# Tuning a minibinder against a bacterial conserved domain protein

The target is a bacterial protein annotated as a conserved domain protein.

Target sequence: MSTRKRRMSHLGYTPLPGAQIRYIITAGKQIVALTGFGAAAWQTAPRDKFIGWTHDQRKKNLNLITNNARFLILPWVKSKNLASRILSLTARRLPDDWEEKYNIRPVLLESFVQKNLFSGTCYKAANWVNVGQTKGRGKLGPAGKISVPIKDIWLYPLAKKFRLFLKN

Starting binder sequence: MSAREQRMVEIQDDLADAINALYAAKGLPPQDNEQRHVEDGDDDDDEEKIAALEAVIKQLVAELRELLAQ

Co-folded model of the target and the binder:
């Protein structure tokens, strides 16, 4: 049974964990979307293969990756190509804002997009790269039973030499 | 963080919760990357639930706009 805070259902999603930057996207005075960026996933094989880093490099440099963990367009907003425009806008602003807040400039963005809900069209249109998908392994532990949806892994290099920073 | 900034963060998190709940009540997939919703299984009146969620979302958006304008 879902729990409500002002007659709302709470269906098992959680706030953004870890270090966070939130954006309120406006068109004129109208709020149209909410986005947010947080900590990178500790380990995911397609991303780690794309980078080509070792376990020690990952442990050292994971904080140079940020995750686009929130991406919500308000339900009454109808605008062609809005999603990809928001991704492009936030990708341009995030490095300066993250560095100002955390004194760390990210070099790579990641996002995990549920395969059946988004075809990834907005990420592709915003020049993100699909590097593979998650295994769908969930809280059933190391037995490997699928308990969460399979997600596409989208990456966006923020610097041409991003691997140099991540493999340092 | 100021009280204004803290309230703005709270509203954004409440909006994310409400929007995802609204999509779940409509049997629609969520927009964001944070969760998967489950079709059906809610024992509430879906039309009344949807109207209540839309009203909450509108009120939260209005409060957020006021805070942004300060």
């Amino acid at each position: 049974m879902s729990t409500r805070k002002r007659r709302m259902s709470h269906l098992g999603y959680t706030p953004l964990p870890g270090a966070q930057i939130r954006y309120i996207i406006t068109a004129g005075k109208q709020i149209v979307a909410l986005t947010g960026f947080g900590a990178a996933a500790w380990q995911t094989a397609p991303r780690d293969k794309f980078i080509g880093w070792t376990h020690d490099q990952r442990k050292k440099n994971l904080n140079l990756i940020t995750n686009n963990a929130r991406f919500l367009i308000l339900p009454w907003v109808k605008s062609k190509n809005l999603a990809s425009r928001i991704l492009s806008l936030t990708a341009r602003r995030l490095p300066d804002d993250w560095e100002e807040k955390y004194n760390i400039r990210p070099v790579l963005l990641e996002s995990f997009v549920q395969k059946n809900l988004f075809s990834g069209t907005c990420y592709k249109a915003a020049n993100w790269v699909n590097v593979g998908q998650t295994k769908g392994r969930g809280k059933l532990g190391p037995a490997g039973k699928i308990s969460v949806p399979i997600k596409d892994i989208w990456l966006y290099p923020l610097a041409k030499k991003f691997r140099l920073f991540l493999k340092n | 963080m100021s009280a204004r900034e803290q309230r703005m963060v709270e509203i954004q998190d409440d909006l994310a919760d409400a929007i995802n709940a609204l999509y779940a009540a409509k049997g629609l997939p969520p927009q964001d990357n944070e969760q998967r919703h489950v079709e059906d299984g809610d024992d509430d009146d879906d039309e009344e639930k949807i109207a209540a969620l839309e009203a909450v979302i509108k009120q939260l958006v209005a409060e957020l706009r006021e805070l942004l304008a300060q």

All the structures and effects on binding described here are computed predictions, not laboratory measurements.

## Round 1: D13W and I57Y

In the binder's first helix, Asp13 forms salt bridges with target Arg22 and Arg70. In its second, Ile57 rests against target Trp76. Under D13W and I57Y, predicted binding is far worse, and the starting design remains the reference.

The variant has no reliable docking position. Tryptophan cannot pair with the arginines as a carboxylate does, which is a plausible cause, though the larger Tyr57 could also contribute.

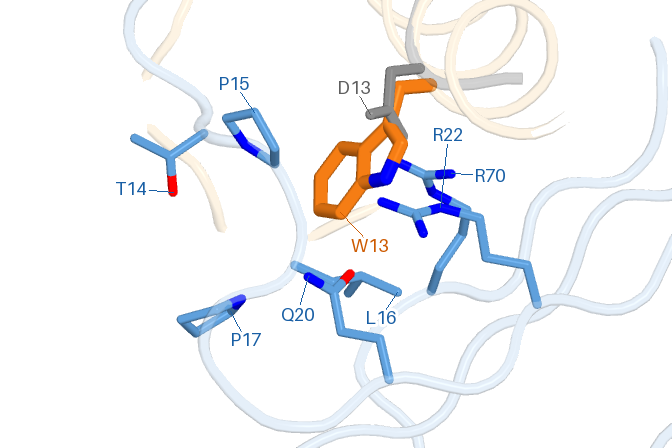
D13W laid onto the earlier pose near target Arg22 and Arg70, with the old side chain gray, the new one orange and target residues blue. Each close-up shows one of several predicted models, with close polar atoms joined by dashes; the text follows the consensus of the predictions, so the two can differ.

## Round 2: R7M and E34D

Neither Arg7 in the binder's first helix nor Glu34 in its loop has a consistent contact with the target. I'd call this pair a loser for predicted binding, so the reference stands.

Met7 stays out of contact, while Asp34 touches target Ala69 and hydrogen-bonds through its backbone to target Lys151. The binder shifts, bringing its Glu10 and Asp14 against target Arg4. These added contacts don't explain the decline.

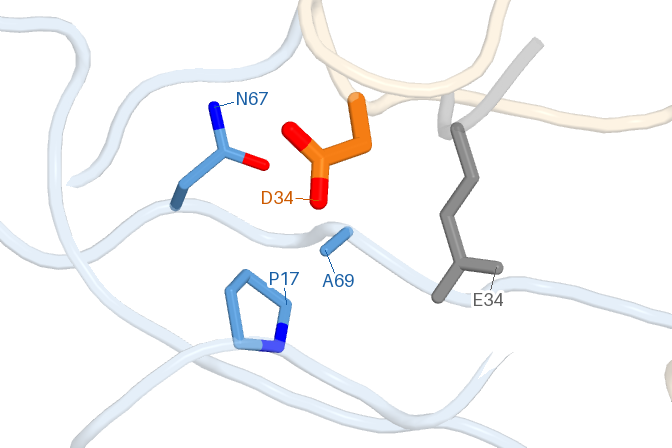
E34D near target Asn67 and Ala69, with the old binder laid onto the new pose.

## Round 3: Q6R and V9E

Both positions are in the binder's first helix, where Gln6 makes no regular contact and Val9 leans on target Arg22. With Q6R and V9E, predicted affinity improves over the reference, and this variant takes its place.

Glu9 keeps the packing and adds a salt bridge to that arginine, while Arg6 stays clear. The pose also moves, letting the binder's Glu34 form a backbone hydrogen bond with target Ala69. Charge pairing seems the likeliest benefit, although the changes are not separated.

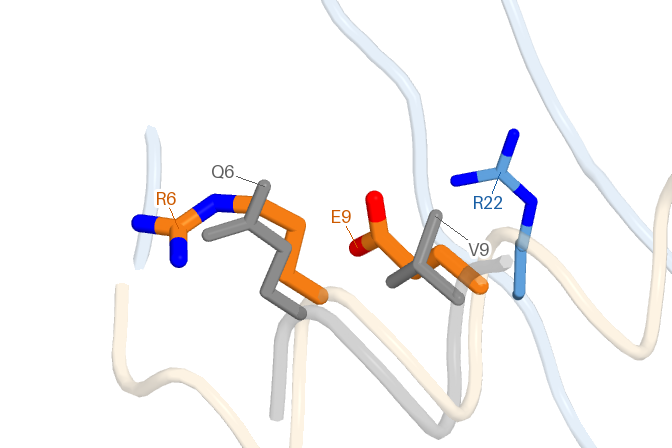
V9E and Q6R, shown with target Arg22.

## Round 4: L15I and H37P

The binder's Leu15, in the first helix, meets target Leu34, while its loop residue His37 has no lasting contact. L15I with H37P appears beneficial to predicted binding, and both are carried forward.

Ile15 preserves the hydrophobic contact, and Pro37 lies against target Phe118. In the shifted pose, binder Asp32 and Arg36 hydrogen-bond to the backbone of target Gln114 and Leu74, respectively, though binder Glu34 loses its backbone bond. Proline may help by stiffening the loop, but either change could be responsible.

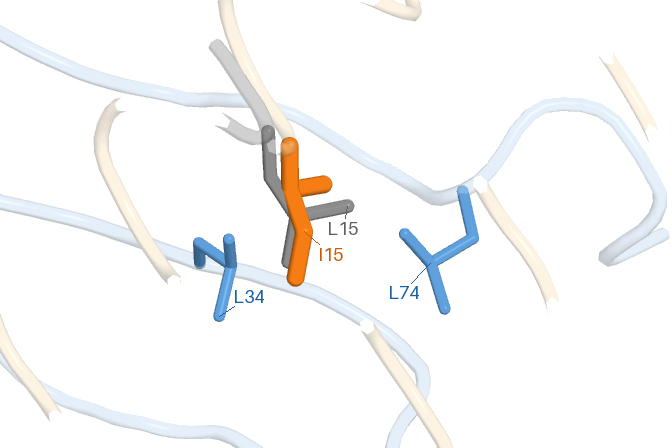
L15I, shown with target Leu34 and Leu74.

## Round 5: A24H and K58R

Ala24, in the binder's first helix, does not engage the target, and Lys58, in its second, lies along target Trp76. For this variant, we'd expect binding on par with the reference, which is kept.

His24 makes no steady contact, and Arg58 covers the tryptophan much as lysine does. The new hydrogen bonds from binder Asp32 and Arg36 disappear, suggesting that they matter little.

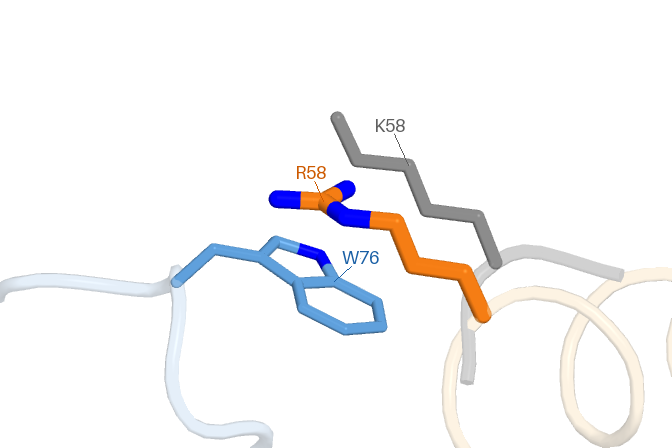
K58R beside target Trp76.

## Round 6: Q31S and K58D

The binder's loop residue Gln31 hydrogen-bonds to the backbone of target Phe71 and touches target Leu72. Its Lys58 still lies along target Trp76. After Q31S and K58D, modelled binding remains comparable, and neither is adopted.

Ser31 meets target Phe118 instead, and Asp58 only grazes the tryptophan. As the pose shifts, binder Ile19 and Glu34 reach target Leu72, perhaps compensating. Position 58 seems to tolerate either charge.

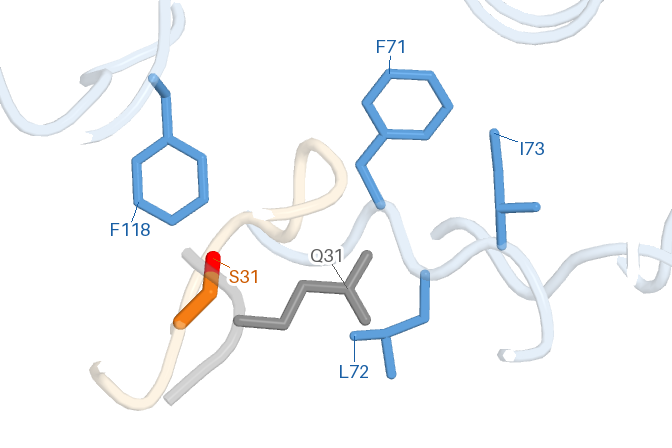
Q31S among target Phe71, Leu72, Ile73 and Phe118.

## Round 7: I19D, A24H, Q35P and R65E

In the binder's first helix, Ile19 contacts target Pro75 and Ala24 makes no contact. Its loop residue Gln35 touches target Phe118, and Arg65, in the second helix, just brushes target Lys29, Gln30 and Ile31. Under these changes, predicted binding is better, and all four enter the reference.

Glu65 sits against target Ile31 and hydrogen-bonds to its backbone, while Asp19 meets target Leu72. His24 and Pro35 have no stable partners. The binder resettles with its Pro29 and Pro30 against target Gln114 and its Gln31 bonded to the backbone of target Ile73. A carboxylate suits an exposed backbone NH, so Glu65 may be an anchor, but no single change can take the credit.

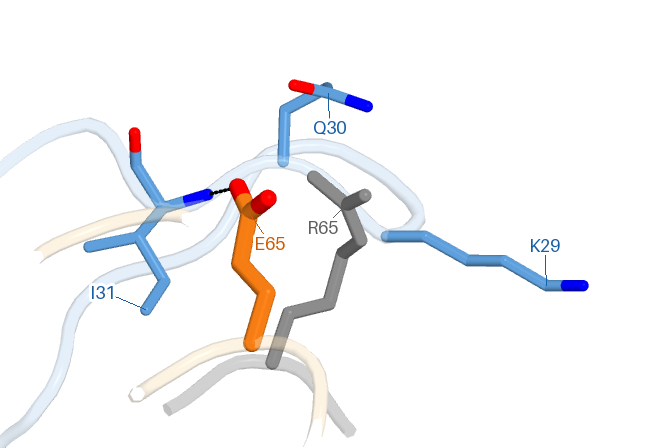
R65E beside target Lys29, Gln30 and Ile31.

## Round 8: E34N and L64V

The binder's Glu34 now hydrogen-bonds to target Asn67 and pairs backbone to backbone with target Ala69. Its Leu64, in the second helix, spans target Ile24 and Ile31. I'd call E34N with L64V a loser for computed binding, and both are dropped.

Asn34 moves to target Phe71 and Phe118, and the shorter Val64 reaches only target Ile31. Binder Pro30 and Gln31 lose contacts too. The cost could lie in the rearranged loop, the thinner hydrophobic packing, or both.

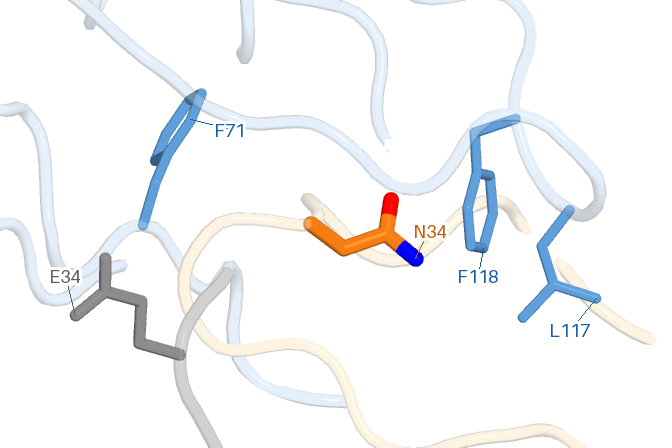
E34N near target Phe71, Leu117 and Phe118, with the old binder laid onto the new pose.

## Round 9: Q31A and K58R

Binder Gln31 lies against target Leu72 and Ile73, bonding to the latter's backbone, and binder Lys58 rests on target Trp76. With Q31A and K58R, predicted affinity is retained, and the reference is unchanged.

Ala31 loses those contacts, while Arg58 stays on the tryptophan. The binder's Pro29 and Pro30 leave target Gln114, but its Asp32 takes over there and forms a salt bridge with target Lys151. As in round 6, the loop apparently manages without its glutamine.

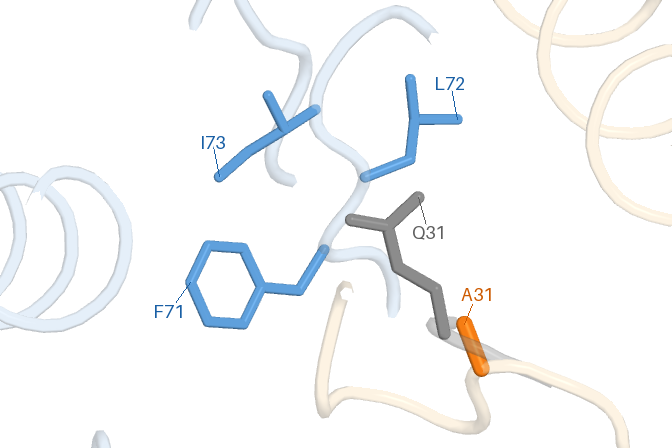
Q31A, shown with target Phe71, Leu72 and Ile73.

## Round 10: D13E, I15K, L22Q and L68R

Binder Asp13 bridges target Arg22 and Arg70. The binder's Ile15, Leu22 and, in the second helix, Leu68 contact target Leu34, Pro75 and Ile24, respectively. This combination appears severely detrimental to predicted binding and is discarded.

No dependable pose emerges. Putting polar or charged groups against these greasy partners probably costs the most. Glu13 keeps its charge, and its own effect can't be judged here.

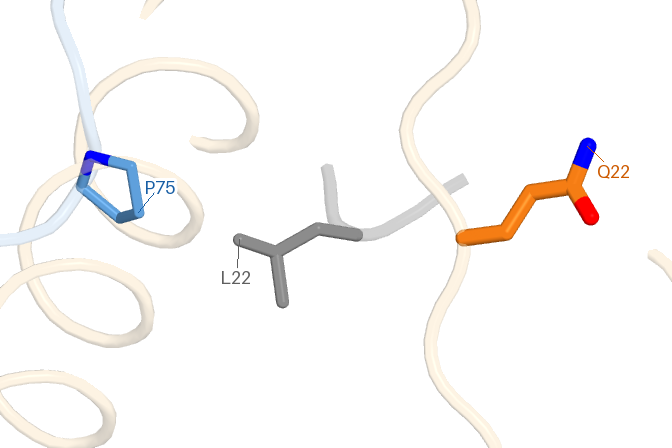
L22Q laid onto the earlier pose beside target Pro75.

## Round 11: Q12L and P30G

Gln12, in the binder's first helix, touches target Ile24 and Leu34, and its loop residue Pro30 meets target Gln114. For this variant, we'd expect far weaker binding than for the reference, which stays.

Leu12 contacts target Arg22 and Leu34, and Gly30 scarcely reaches the target. The pose moves, breaking binder Asp13's salt bridge to target Arg70 and pulling binder Leu22 off target Pro75. Leucine may misseat the helix, or losing proline may loosen the loop.

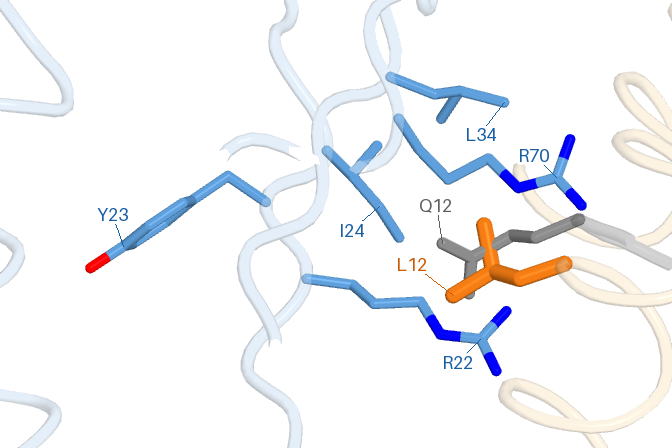
Q12L among target Arg22, Ile24, Leu34 and Arg70.

## Round 12: E9A, A16D, D19T and E65Q

Along the binder's first helix, Glu9 engages target Arg22, Ala16 skims target Arg70 and Leu72, and Asp19 touches that same leucine. Binder Glu65 holds the backbone of target Ile31. After these changes, modelled binding deteriorates, and none is kept.

Ala9 nearly loses its arginine, Asp16 gains a salt bridge to target Arg70, and Thr19 keeps the leucine contact. Gln65 still touches target Ile31 but bonds to the backbone of target Lys29, and the binder's loop rearranges. The new salt bridge seems insufficient to offset the other changes.

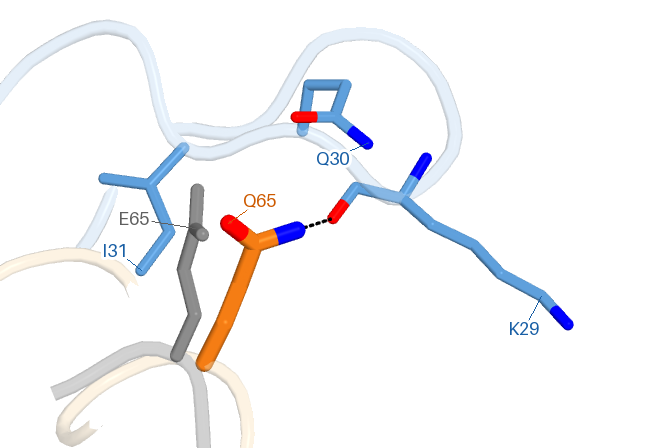
E65Q beside target Lys29, Gln30 and Ile31.

## Round 13: E54A and L64D

In the binder's second helix, Glu54 has only a glancing contact with target Trp76, while Leu64 covers target Ile24 and Ile31. Under E54A and L64D, predicted binding is far worse, so the reference holds.

The complex cannot be modelled with confidence. I suspect Asp64, since burying a carboxylate against isoleucines means shedding water with no polar partner in return.

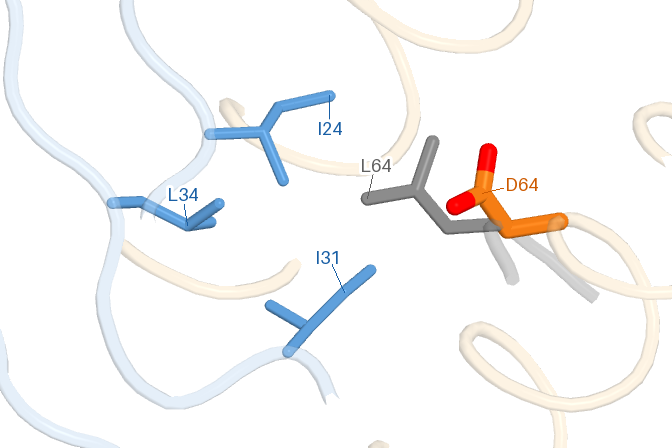
L64D laid onto the earlier pose near target Ile24, Ile31 and Leu34.

## Round 14: E9Q and E34R

Binder Glu9 lies against target Arg22, and binder Glu34 bonds to target Asn67 and Ala69. I'd call this pair a loser for predicted binding, and it is set aside.

Gln9 still touches the arginine but loses the hydrogen bond from its backbone. Arg34 finds no steady partner, and the binder's loop slips off target Gln114. Both changes remove negative charge near a basic surface, which may explain the loss, although round 2 suggests that charge alone is not enough at position 34.

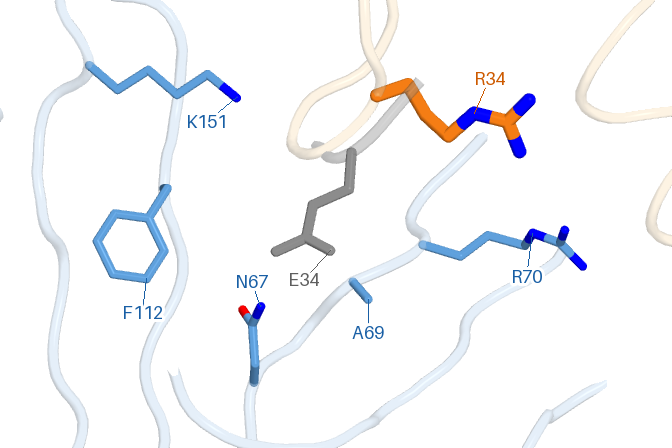
E34R, shown with target Asn67, Ala69, Arg70 and Lys151.

## Round 15: P30L and E65D

Binder Pro30 rests on target Gln114, and binder Glu65 bonds to the backbone of target Ile31. With P30L and E65D, predicted affinity is greatly diminished, and the reference is retained.

Leu30 makes no lasting contact, and Asp65 only brushes target Lys29 and Ile31 in a shifted pose. Aspartate may be too short for the hydrogen bond. Replacing the proline, as in round 11, may also unsettle the loop.

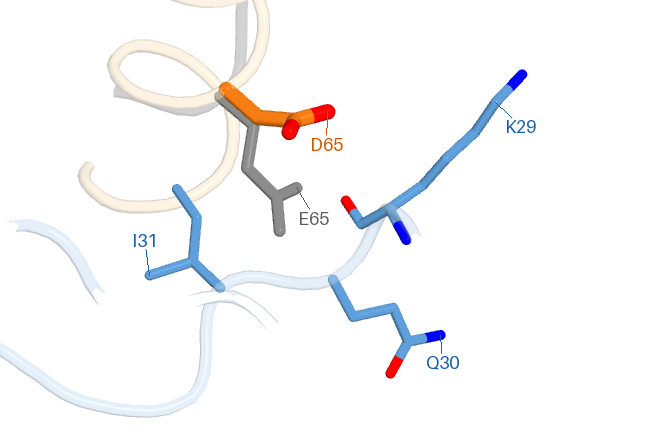
E65D beside target Lys29, Gln30 and Ile31.

## Round 16: V61W and L64W

On the binder's second helix, Val61 nestles against target Leu74 and Trp76, and Leu64 against target Ile24 and Ile31. This pair appears strongly detrimental to predicted binding and is not adopted.

The model finds no convincing placement. The tryptophans are hydrophobic, but together they are probably too bulky for this patch.

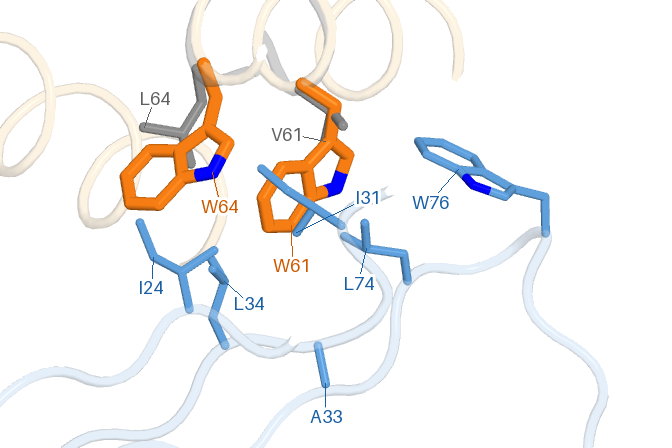
V61W and L64W laid onto the earlier pose among target Ile24, Ile31, Leu34, Leu74 and Trp76.

## The final design

The best design is the one from round 7, carrying Q6R, V9E, L15I, I19D, A24H, Q35P, H37P and R65E. It has a confidently modelled interface and is predicted to bind far better than the start.

Final binder sequence: MSARERRMEEIQDDIADADNALYHAKGLPPQDNEPRPVEDGDDDDDEEKIAALEAVIKQLVAELEELLAQ

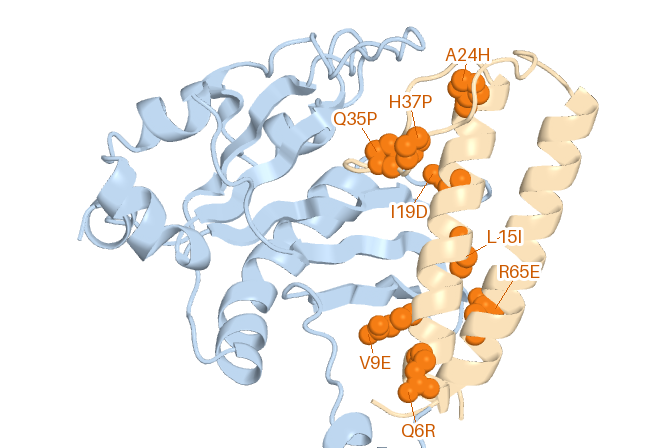
The whole final complex, with the target pale blue, the binder pale orange and the side chains that differ from the start as orange spheres.

## What this target wants from a binder

Because every round combines changes, preferences at single positions are inferences. The predictions favor acidic side chains at binder positions 9 and 13, facing target Arg22 and, for Asp13, Arg70 as well. They also favor moderately sized aliphatic residues at binder positions 15, 22, 57, 61, 64 and 68, covering target Ile24, Ile31, Leu34, Leu74, Pro75 and Trp76. Binder Gln12 is worth keeping beside this patch, as is Glu65, with the reach to bond to the backbone of target Ile31.

In the binder's loop, the predictions favor Pro30 and Glu34. Its Asn33 is never varied, but hydrogen-bonds to target Asn68, Ser111, Tyr123 and Lys151. Binder positions 31 and 58 look forgiving.

The predictions argue against charged groups or large aromatics on the hydrophobic face, against removing the acids that face the arginines, and against counting a new contact as a gain when the rest of the binder moves to make it.